# Mutations in a minibinder against an Acinetobacter DUF551 protein

The binder covered a largely helical surface of a DUF551 domain-containing protein from Acinetobacter, where aliphatic and aromatic side chains lay among charged and polar ones. All structures and binding effects were computed, and none was tested experimentally.

Target sequence: MIDSKNPETIEIHGYSTIHKLCKFAADRDMEGCTFTDIVDRALNEINALKAQLAKLDDRWINVQLEEPPLDETVLICWSDSPDVETEKDYMTVDEDLNHYWANFHEDNPSHWMPLPKPPVKEAEGG

Starting binder, 89 residues: SELEEALIELIKELIEILKEAIEFLKKILEEYGDDGGPLIAPLEPFNFVFPEAAPKGVSPKEFAEEIIEEFEEKVEFLEKMLEELEEEQ

The predicted pose of the binder on its target:
């Protein structure tokens, strides 16, 4: 007695791979597509997720490439000393228009990034 | 993060499927390709959910071998990617 409710389903003992491929395709609405089409779809999904991860990565900005806004507190770090805890500082200007770090002027940080905003206490219109 | 976890899970799923497909194709080639019979006949019952026809001038055996090589290269690439992602955890 053979269950033929799904005539496109192959019930041969050695074909568990076919079942997995059918499920993979069905999950992506790709029934009837070729192996290579389904694999290419999956690779595109992987690349899209990688691109999303790259956009979500908080990027440390190299001070030598782009200085922080003056008189604004930012996060700072030292790329050659990764064990040192990140700190807060601001870059400011002296009477001769020289830029310097207010607290770490004798141990200049290599990178900075904007402070993350604290969680919203109340809804504040943008 | 959830996005990184989704990426890792998709990579693992694709690796598993590719390895299963490679093993399946190799078994078909080994069982039917060696006896000198028409390779088309063994592949035809497996024209299941994923119909795929060999290009003109390419035998079904040659086509299957090309797919195996392509999939093996993709597995190697994906395994490297997975290794790098998991080492950062």
């Amino acid at each position: 007695m053979i269950d033929s409710k799904n005539p496109e389903t192959i019930e041969i003992h050695g074909y568990s791979t076919i079942h997995k491929l059918c499920k993979f395709a069905a999950d992506r609405d790709m029934e009837g597509c070729t192996f290579t089409d389904i694999v290419d779809r999956a690779l595109n999904e992987i690349n899209a997720l990688k691109a999303q991860l790259a956009k979500l990565d908080d990027r440390w900005i190299n001070v030598q490439l782009e200085e922080p806004p003056l008189d604004e507190t930012v996060l700072i770090c030292w790329s050659d000393s990764p064990d040192v805890e990140t700190e807060k500082d601001y870059m400011t200007v002296d009477e001769d228009l020289n830029h310097y770090w207010a607290n770490f002027h004798e141990d200049n940080p290599s990178h900075w990034m904007p402070l993350p905003k604290p969680p919203v206490k109340e809804a504040e219109g943008g | 993060s959830e996005l990184e976890e989704a990426l890792i899970e998709l990579i693992k799923e694709l690796i598993e499927i590719l390895k299963e497909a490679i093993e399946f194709l190799k078994k078909i080639l080994e069982e039917y390709g060696d006896d000198g019979g028409p390779l088309i006949a063994p592949l035809e019952p497996f024209n299941f959910v994923f119909p795929e026809a060999a290009p003109k001038g390419v035998s079904p055996k040659e086509f299957a071998e090309e797919i195996i090589e392509e999939f093996e290269e993709k597995v190697e690439f994906l395994e490297k990617m997975l290794e790098e992602l998991e080492e950062e955890q």

Binder helix 1 initially ran across target residues from Leu53 and Ile46 to Phe24 and Lys20. Helix 2 met target Tyr15, Ile18 and Phe35, while helix 3 followed target Val39, Leu43 and Lys50. Each design was made by mutating the best binder so far, called the reference, and was compared with it.

## Helix 2 and the charged side of helix 1

The p.Val49Ile/p.Phe50Tyr/p.Phe71Asn design was predicted to bind more strongly than the starting binder. Binder Val49 had only grazed target Cys33, whereas Ile49 rested against target Thr17 and Ile18. Binder positions 50 and 71 largely withdrew from target Phe35, and the pose shifted. Better packing at 49 may have contributed, although no mutation was isolated. All three were carried forward.

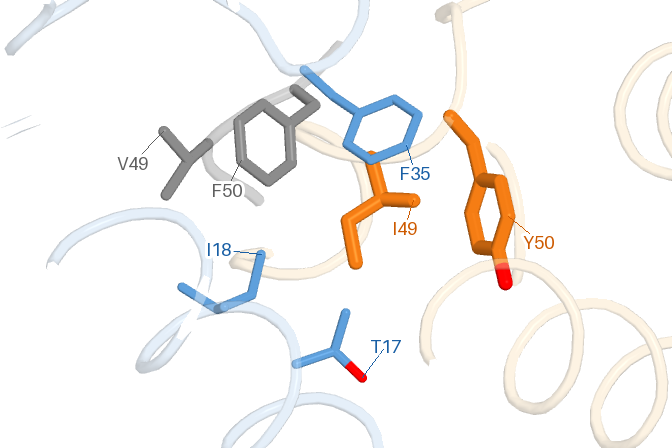
Binder p.Val49Ile/p.Phe50Tyr near target Thr17, Ile18 and Phe35, with the old binder superposed on the new pose, old side chains gray, new ones orange and target residues blue. In every panel, a dashed line is a polar contact in that particular model; the description keeps to bonds found in a majority of the models.

As a result of p.Glu16Gln/p.Glu31Tyr/p.Lys74Met, predicted affinity decreased. Binder Tyr31 reached target Lys5 and Pro7 as well as Ile10, and Met74 stayed against target Leu43. Neutral Gln16, however, gave up the salt bridge to target Lys20, which may have outweighed the added packing.

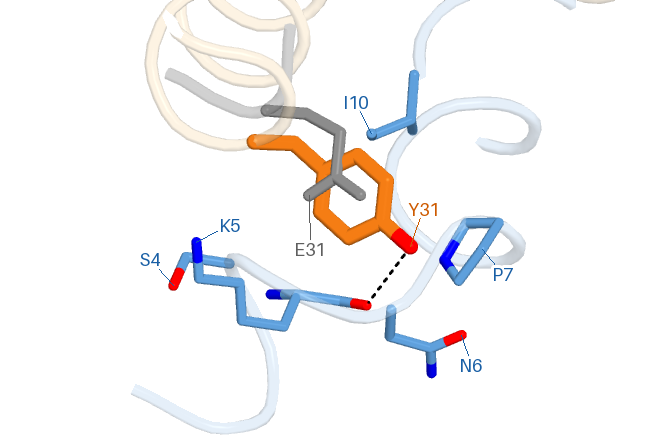
Binder p.Glu31Tyr beside target Lys5, Pro7 and Ile10.

The modelled effect of p.Glu13Lys/p.Glu16Leu/p.Lys27Arg was a reduction in binding. The binder's two glutamates had paired with target Arg28 and Lys20, and neither replacement held a steady contact, suggesting that this basic patch preferred acidic partners. Binder Arg27 only brushed target Ile10.

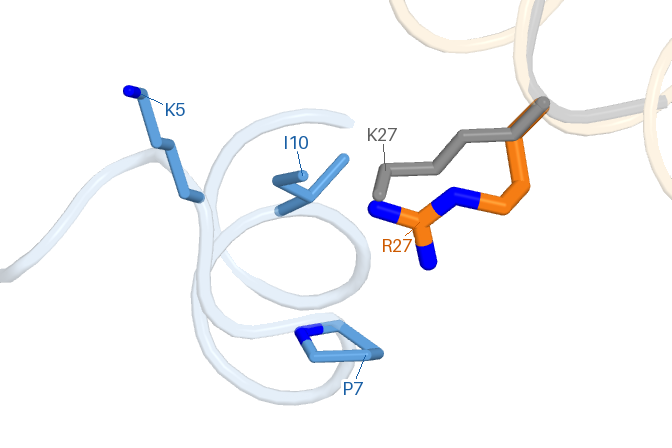
Binder p.Lys27Arg near target Lys5, Pro7 and Ile10, with the old binder superposed on the new pose.

When p.Glu13Asp/p.Lys27Arg/p.Lys74Ala was introduced, predicted affinity fell sharply. In the reference, binder Glu13 had engaged target Phe24 and Arg28, and binder Lys74 had lain against target Leu43. Shorter side chains might not reach these partners, but the complex could not be modelled reliably enough to tell.

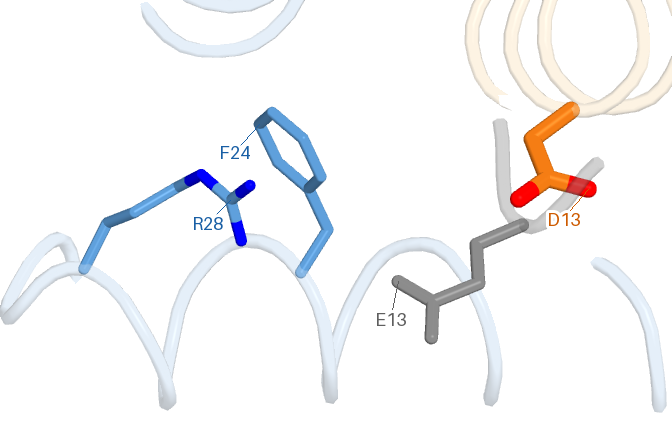
Binder p.Glu13Asp with target Phe24 and Arg28.

The mutations p.Glu16Asp/p.Glu20Ser/p.Pro51Gly seemed to help binding in the model. Binder Asp16 kept the salt bridge to target Lys20, while position 20 traded its own bridge for hydrogen bonds to target Thr17, a plausible fit for serine's small polar side chain. Binder position 51 had no lasting contact before or after. This design became the reference.

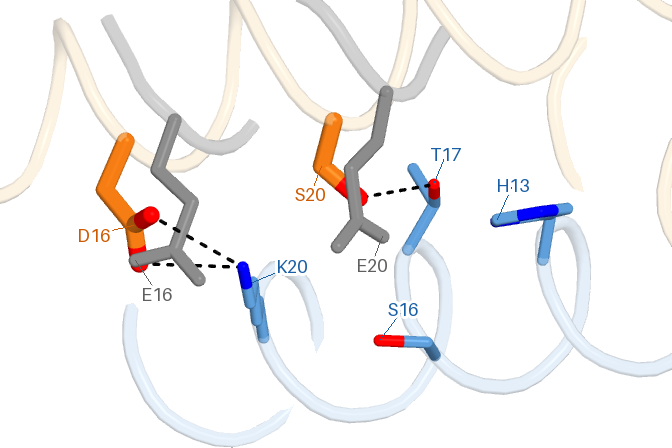
Binder p.Glu16Asp/p.Glu20Ser with target His13, Ser16, Thr17 and Lys20.

## The hydrophobic face around target Val39 and Ile46

Relative to the reference, p.Leu14Ile/p.Met81Leu/p.Leu85Ile weakened the predicted association. Binder position 14 exchanged target Val39 and Leu43 for Phe24, position 81 lost target Ile46, and position 85 remained off the interface. The salt bridge to target Arg28 also disappeared. Since all three residues stayed hydrophobic, shape probably mattered.

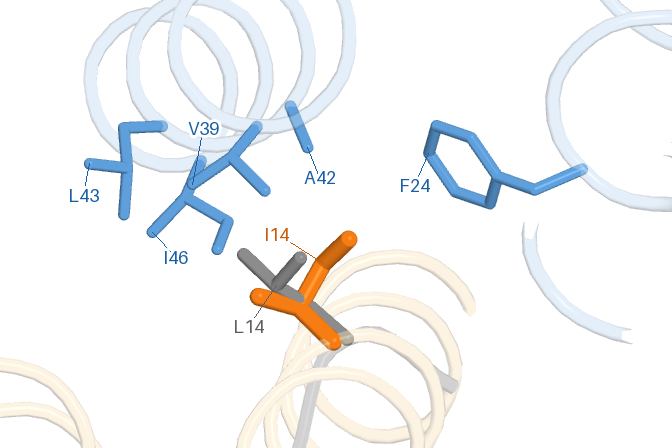
Binder p.Leu14Ile among target Phe24, Val39, Ala42 and Leu43.

For p.Leu18Phe/p.Leu43Arg/p.Phe77Met, computed binding was weaker than that of the reference. Binder Phe18 reached target Phe35 in addition to Val39, but binder Leu14 and Lys74 lost that valine, possibly because the ring crowded the site. Binder Arg43 and Met77 made little or no contact.

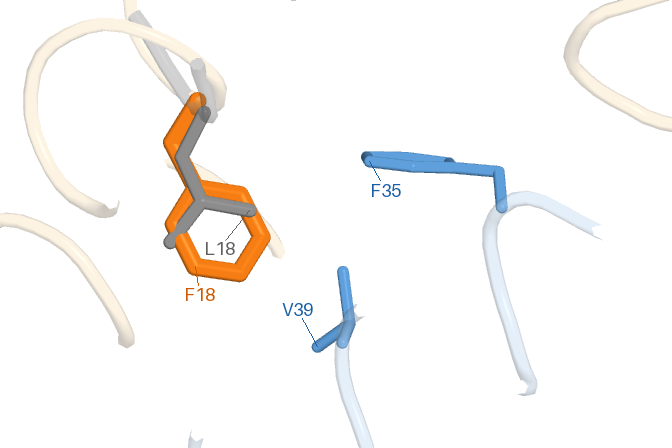
Binder p.Leu18Phe beside target Phe35 and Val39.

With p.Leu7Val/p.Asp16Glu/p.Pro45Ala/p.Leu78Tyr, predicted affinity decreased greatly. Binder Leu7 had nestled among target Ile46, Leu49 and Lys50, Pro45 against target Glu11, Gly14 and Tyr15, and Leu78 against target Leu43. Glutamate at 16 had previously supported the salt bridge, so disturbed packing seemed the likelier cause, but no dependable pose emerged.

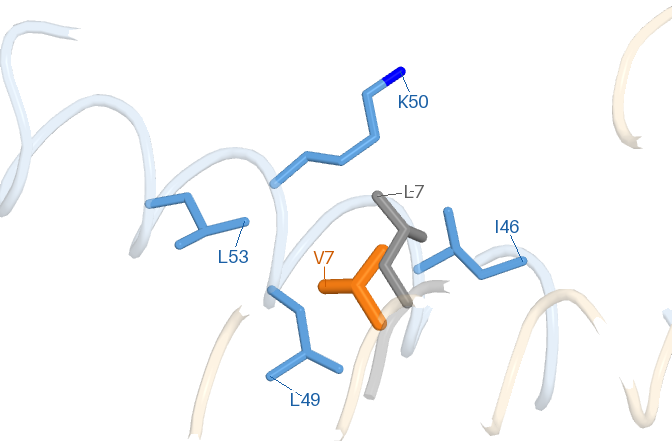
Binder p.Leu7Val with target Ile46, Leu49, Lys50 and Leu53.

Judged against the reference, the predicted effect of p.Ile17Met/p.Glu31Ile/p.Ile49Tyr was reduced binding. Binder positions 17 and 31 kept their partners. Binder Ile49 had contacted target Thr17, Ile18 and Phe35, whereas tyrosine merely skimmed target Thr34, perhaps being too large for that space. The bridge to target Arg28 was also lost.

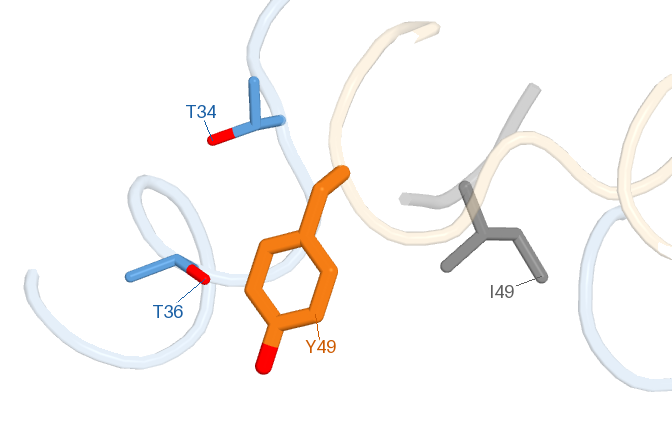
Binder p.Ile49Tyr near target Thr34 and Thr36, with the old binder superposed on the new pose.

## The flanks at target His13 and Lys50

When p.Leu18Ile/p.Phe24Leu/p.Lys27Met/p.Met81Thr was put into the binder, predicted affinity rose. Binder Met27 spread over target Thr9, Ile10 and His13, where lysine had met only Ile10, so a flexible, uncharged chain may have suited this patch. Binder Ile18 retained target Val39, Leu24 retained target His13 and Gly14, and Thr81 retained target Lys50 but not Ile46. Elsewhere, binder Lys74 gained a salt bridge to target Asp40, and Ile49 a backbone hydrogen bond to target Phe35. All four mutations were kept.

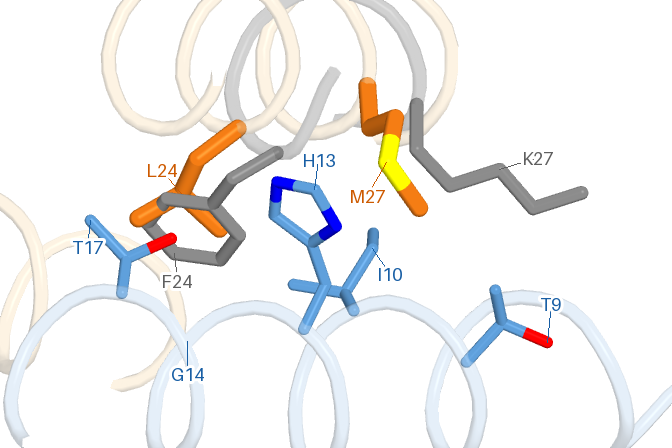
Binder p.Phe24Leu/p.Lys27Met with target Thr9, Ile10, His13 and Gly14.

The combination p.Asp16Gln/p.Met27Arg/p.Pro45Met appeared to hurt modelled binding. Binder Gln16 lost the bridge to target Lys20, and Arg27 replaced methionine's broad packing with a hydrogen bond to target His13. Either change could have been responsible, while binder position 45 remained peripheral.

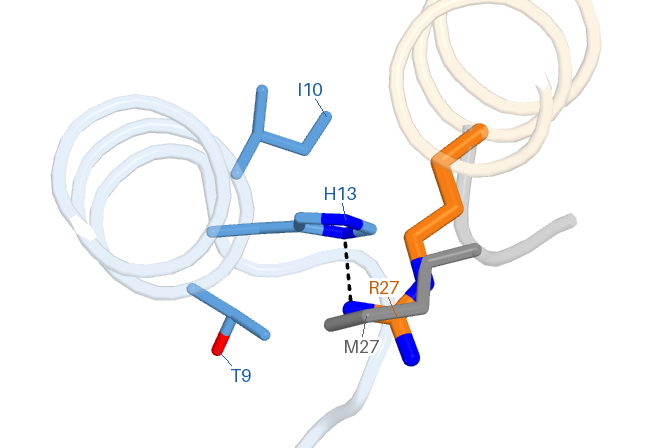
Binder p.Met27Arg beside target Thr9, Ile10 and His13.

Compared with the reference, p.Ile11Thr/p.Tyr50Phe/p.Phe77Tyr/p.Glu88Met strengthened the predicted association. Binder Tyr77 kept its packing against target Leu43 and added hydrogen bonds to target Asn47 and Lys50, as a hydroxyl-bearing ring can at a polar edge. Binder Met88 removed a negative charge near target Asp57 and contacted target Leu53. These gains may have offset the looser contact of binder Thr11 with target Ile46. Binder position 50 stayed on target Phe35. This design became the reference.

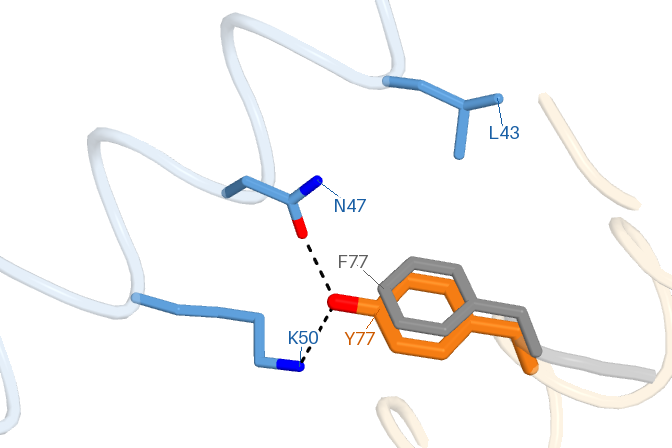
Binder p.Phe77Tyr with target Leu43, Asn47 and Lys50.

## The length of helix 1 and its neighbors on helix 3

The p.Leu14Val/p.Ile17Pro/p.Glu31Ala/p.Lys74Met design was predicted to bind far more weakly than the reference. Binder Val14 lost target Val39 and Leu43, and Ala31 lost a hydrogen bond to the backbone of target Lys5. Both the target Asp40 and Arg28 salt bridges vanished. Binder Pro17 moved from target Lys20 and Phe24 to Leu21 and, lacking an amide hydrogen, may have strained helix 1.

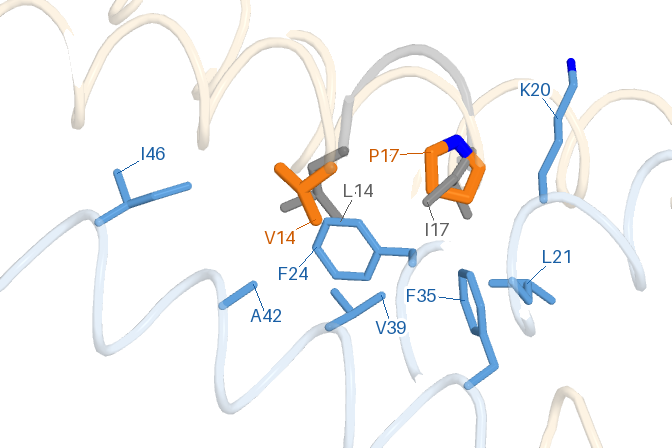
Binder p.Leu14Val/p.Ile17Pro among target Lys20, Leu21, Phe24, Val39 and Ala42.

Following p.Asp16Tyr/p.Ile28Lys/p.Thr81Gln, computed affinity dropped steeply. The pose shifted, with binder Tyr16 leaving target Lys20 for His13 and Thr17. Binder Gln81 kept only its hydrogen bond to target Lys50. A new salt bridge from binder Lys28 to target Glu11 apparently could not make up for those lost at target Lys20 and Arg28.

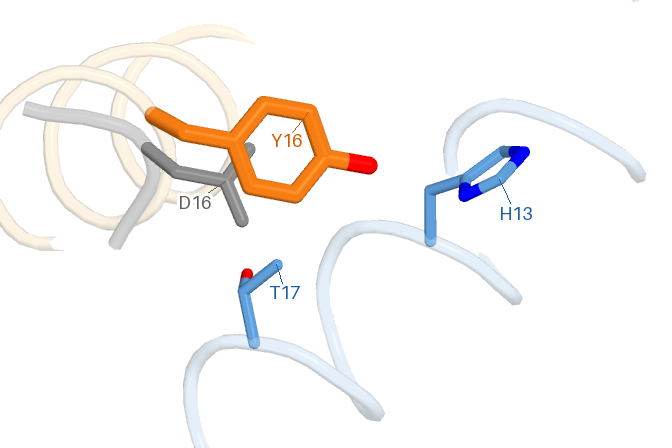
Binder p.Asp16Tyr near target His13 and Thr17, with the old binder superposed on the new pose.

The effect of p.Leu7Phe/p.Phe50His/p.Tyr77Glu was a large reduction in predicted binding. Binder Phe7 added target Leu53 to its contacts, but His50 swapped packing against target Phe35 for a hydrogen bond to target Thr36, and Glu77 kept none of tyrosine's interactions. Losing hydrophobic cover over target Phe35 and Leu43 was a plausible cost.

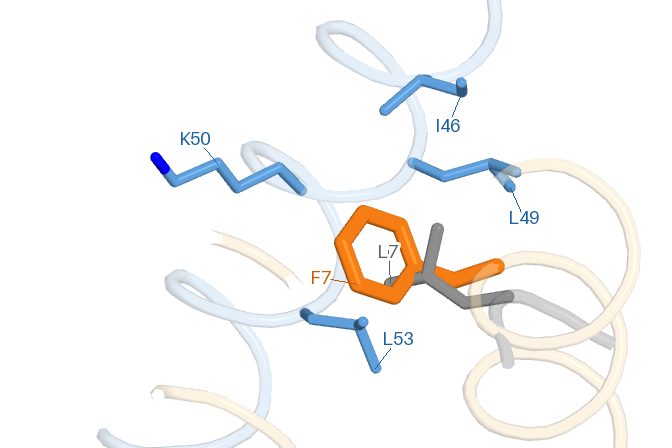
Binder p.Leu7Phe among target Ile46, Leu49, Lys50 and Leu53.

Once p.Leu10Gln/p.Asp16Met/p.Asn71Ile was introduced, predicted affinity fell substantially. Binder Leu10 had spanned target Phe24, Arg28, Glu45 and Ile46, whereas polar glutamine retained only Ile46, perhaps loosening a central anchor. Binder Met16 disengaged from target Lys20, the pose shifted and the bridge to target Arg28 broke, although binder Ile71 gained target Val39.

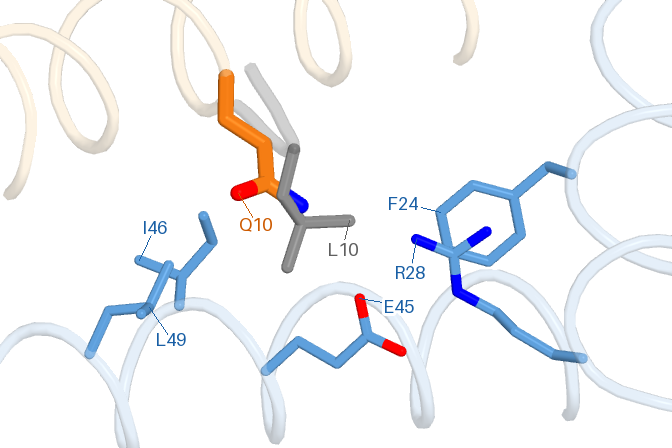
Binder p.Leu10Gln with target Phe24, Arg28, Glu45 and Ile46.

The mutations p.Leu7Ile/p.Ser20Gly/p.Glu31Val/p.Leu78Phe seemed to hurt modelled binding severely. Binder Ile7 exchanged target Ile46 for Leu53, while Gly20 and Val31 lost hydrogen bonds to target Thr17 and Lys5, respectively. Binder Phe78 reached target Ile46, but binder Leu14 and Lys74 came off target Leu43, possibly through crowding.

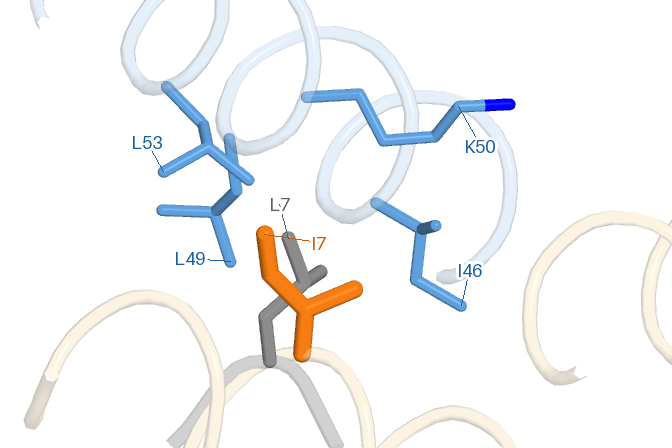
Binder p.Leu7Ile beside target Ile46, Leu49, Lys50 and Leu53.

## The interface as a whole

The best design was the reference established by p.Ile11Thr/p.Tyr50Phe/p.Phe77Tyr/p.Glu88Met, built on the three earlier accepted sets and with position 50 restored to phenylalanine. It was predicted to bind far better than the starting binder, through a confidently modelled interface.

Final binder: SELEEALIELTKELIDIIKSAIELLKMILEEYGDDGGPLIAPLEPFNFIFGEAAPKGVSPKEFAEEIIEENEEKVEYLEKTLEELEEMQ

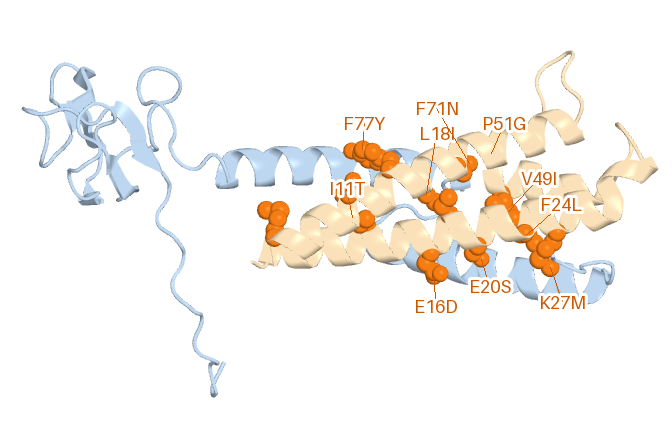
The final complex, with the target pale blue, the binder pale orange and side chains differing from the start as orange spheres.

Because mutations came in groups, preferences at single positions remained inferences. The predictions favored binder leucines at 7, 10 and 14 along the target surface from Val39 to Leu49, Ile17 against target Phe24, and Ile49 and Phe50 around target Phe35. Beside this core, they favored acidic binder residues, Glu13 and Asp16, opposite target Arg28 and Lys20, and binder Lys74 opposite target Asp40. At the edges, they favored a small hydroxyl side chain at 20 for target Thr17, tyrosine at 77 for target Asn47 and Lys50, glutamate at 31 for the target Lys5 backbone, and methionines at 27 and 88 for target Ile10 and Leu53.

The predictions disfavored designs that removed the negative charge at binder position 13 or 16, reshaped the core leucines even conservatively, placed proline within helix 1, or put aromatic rings at 18, 49 or 78.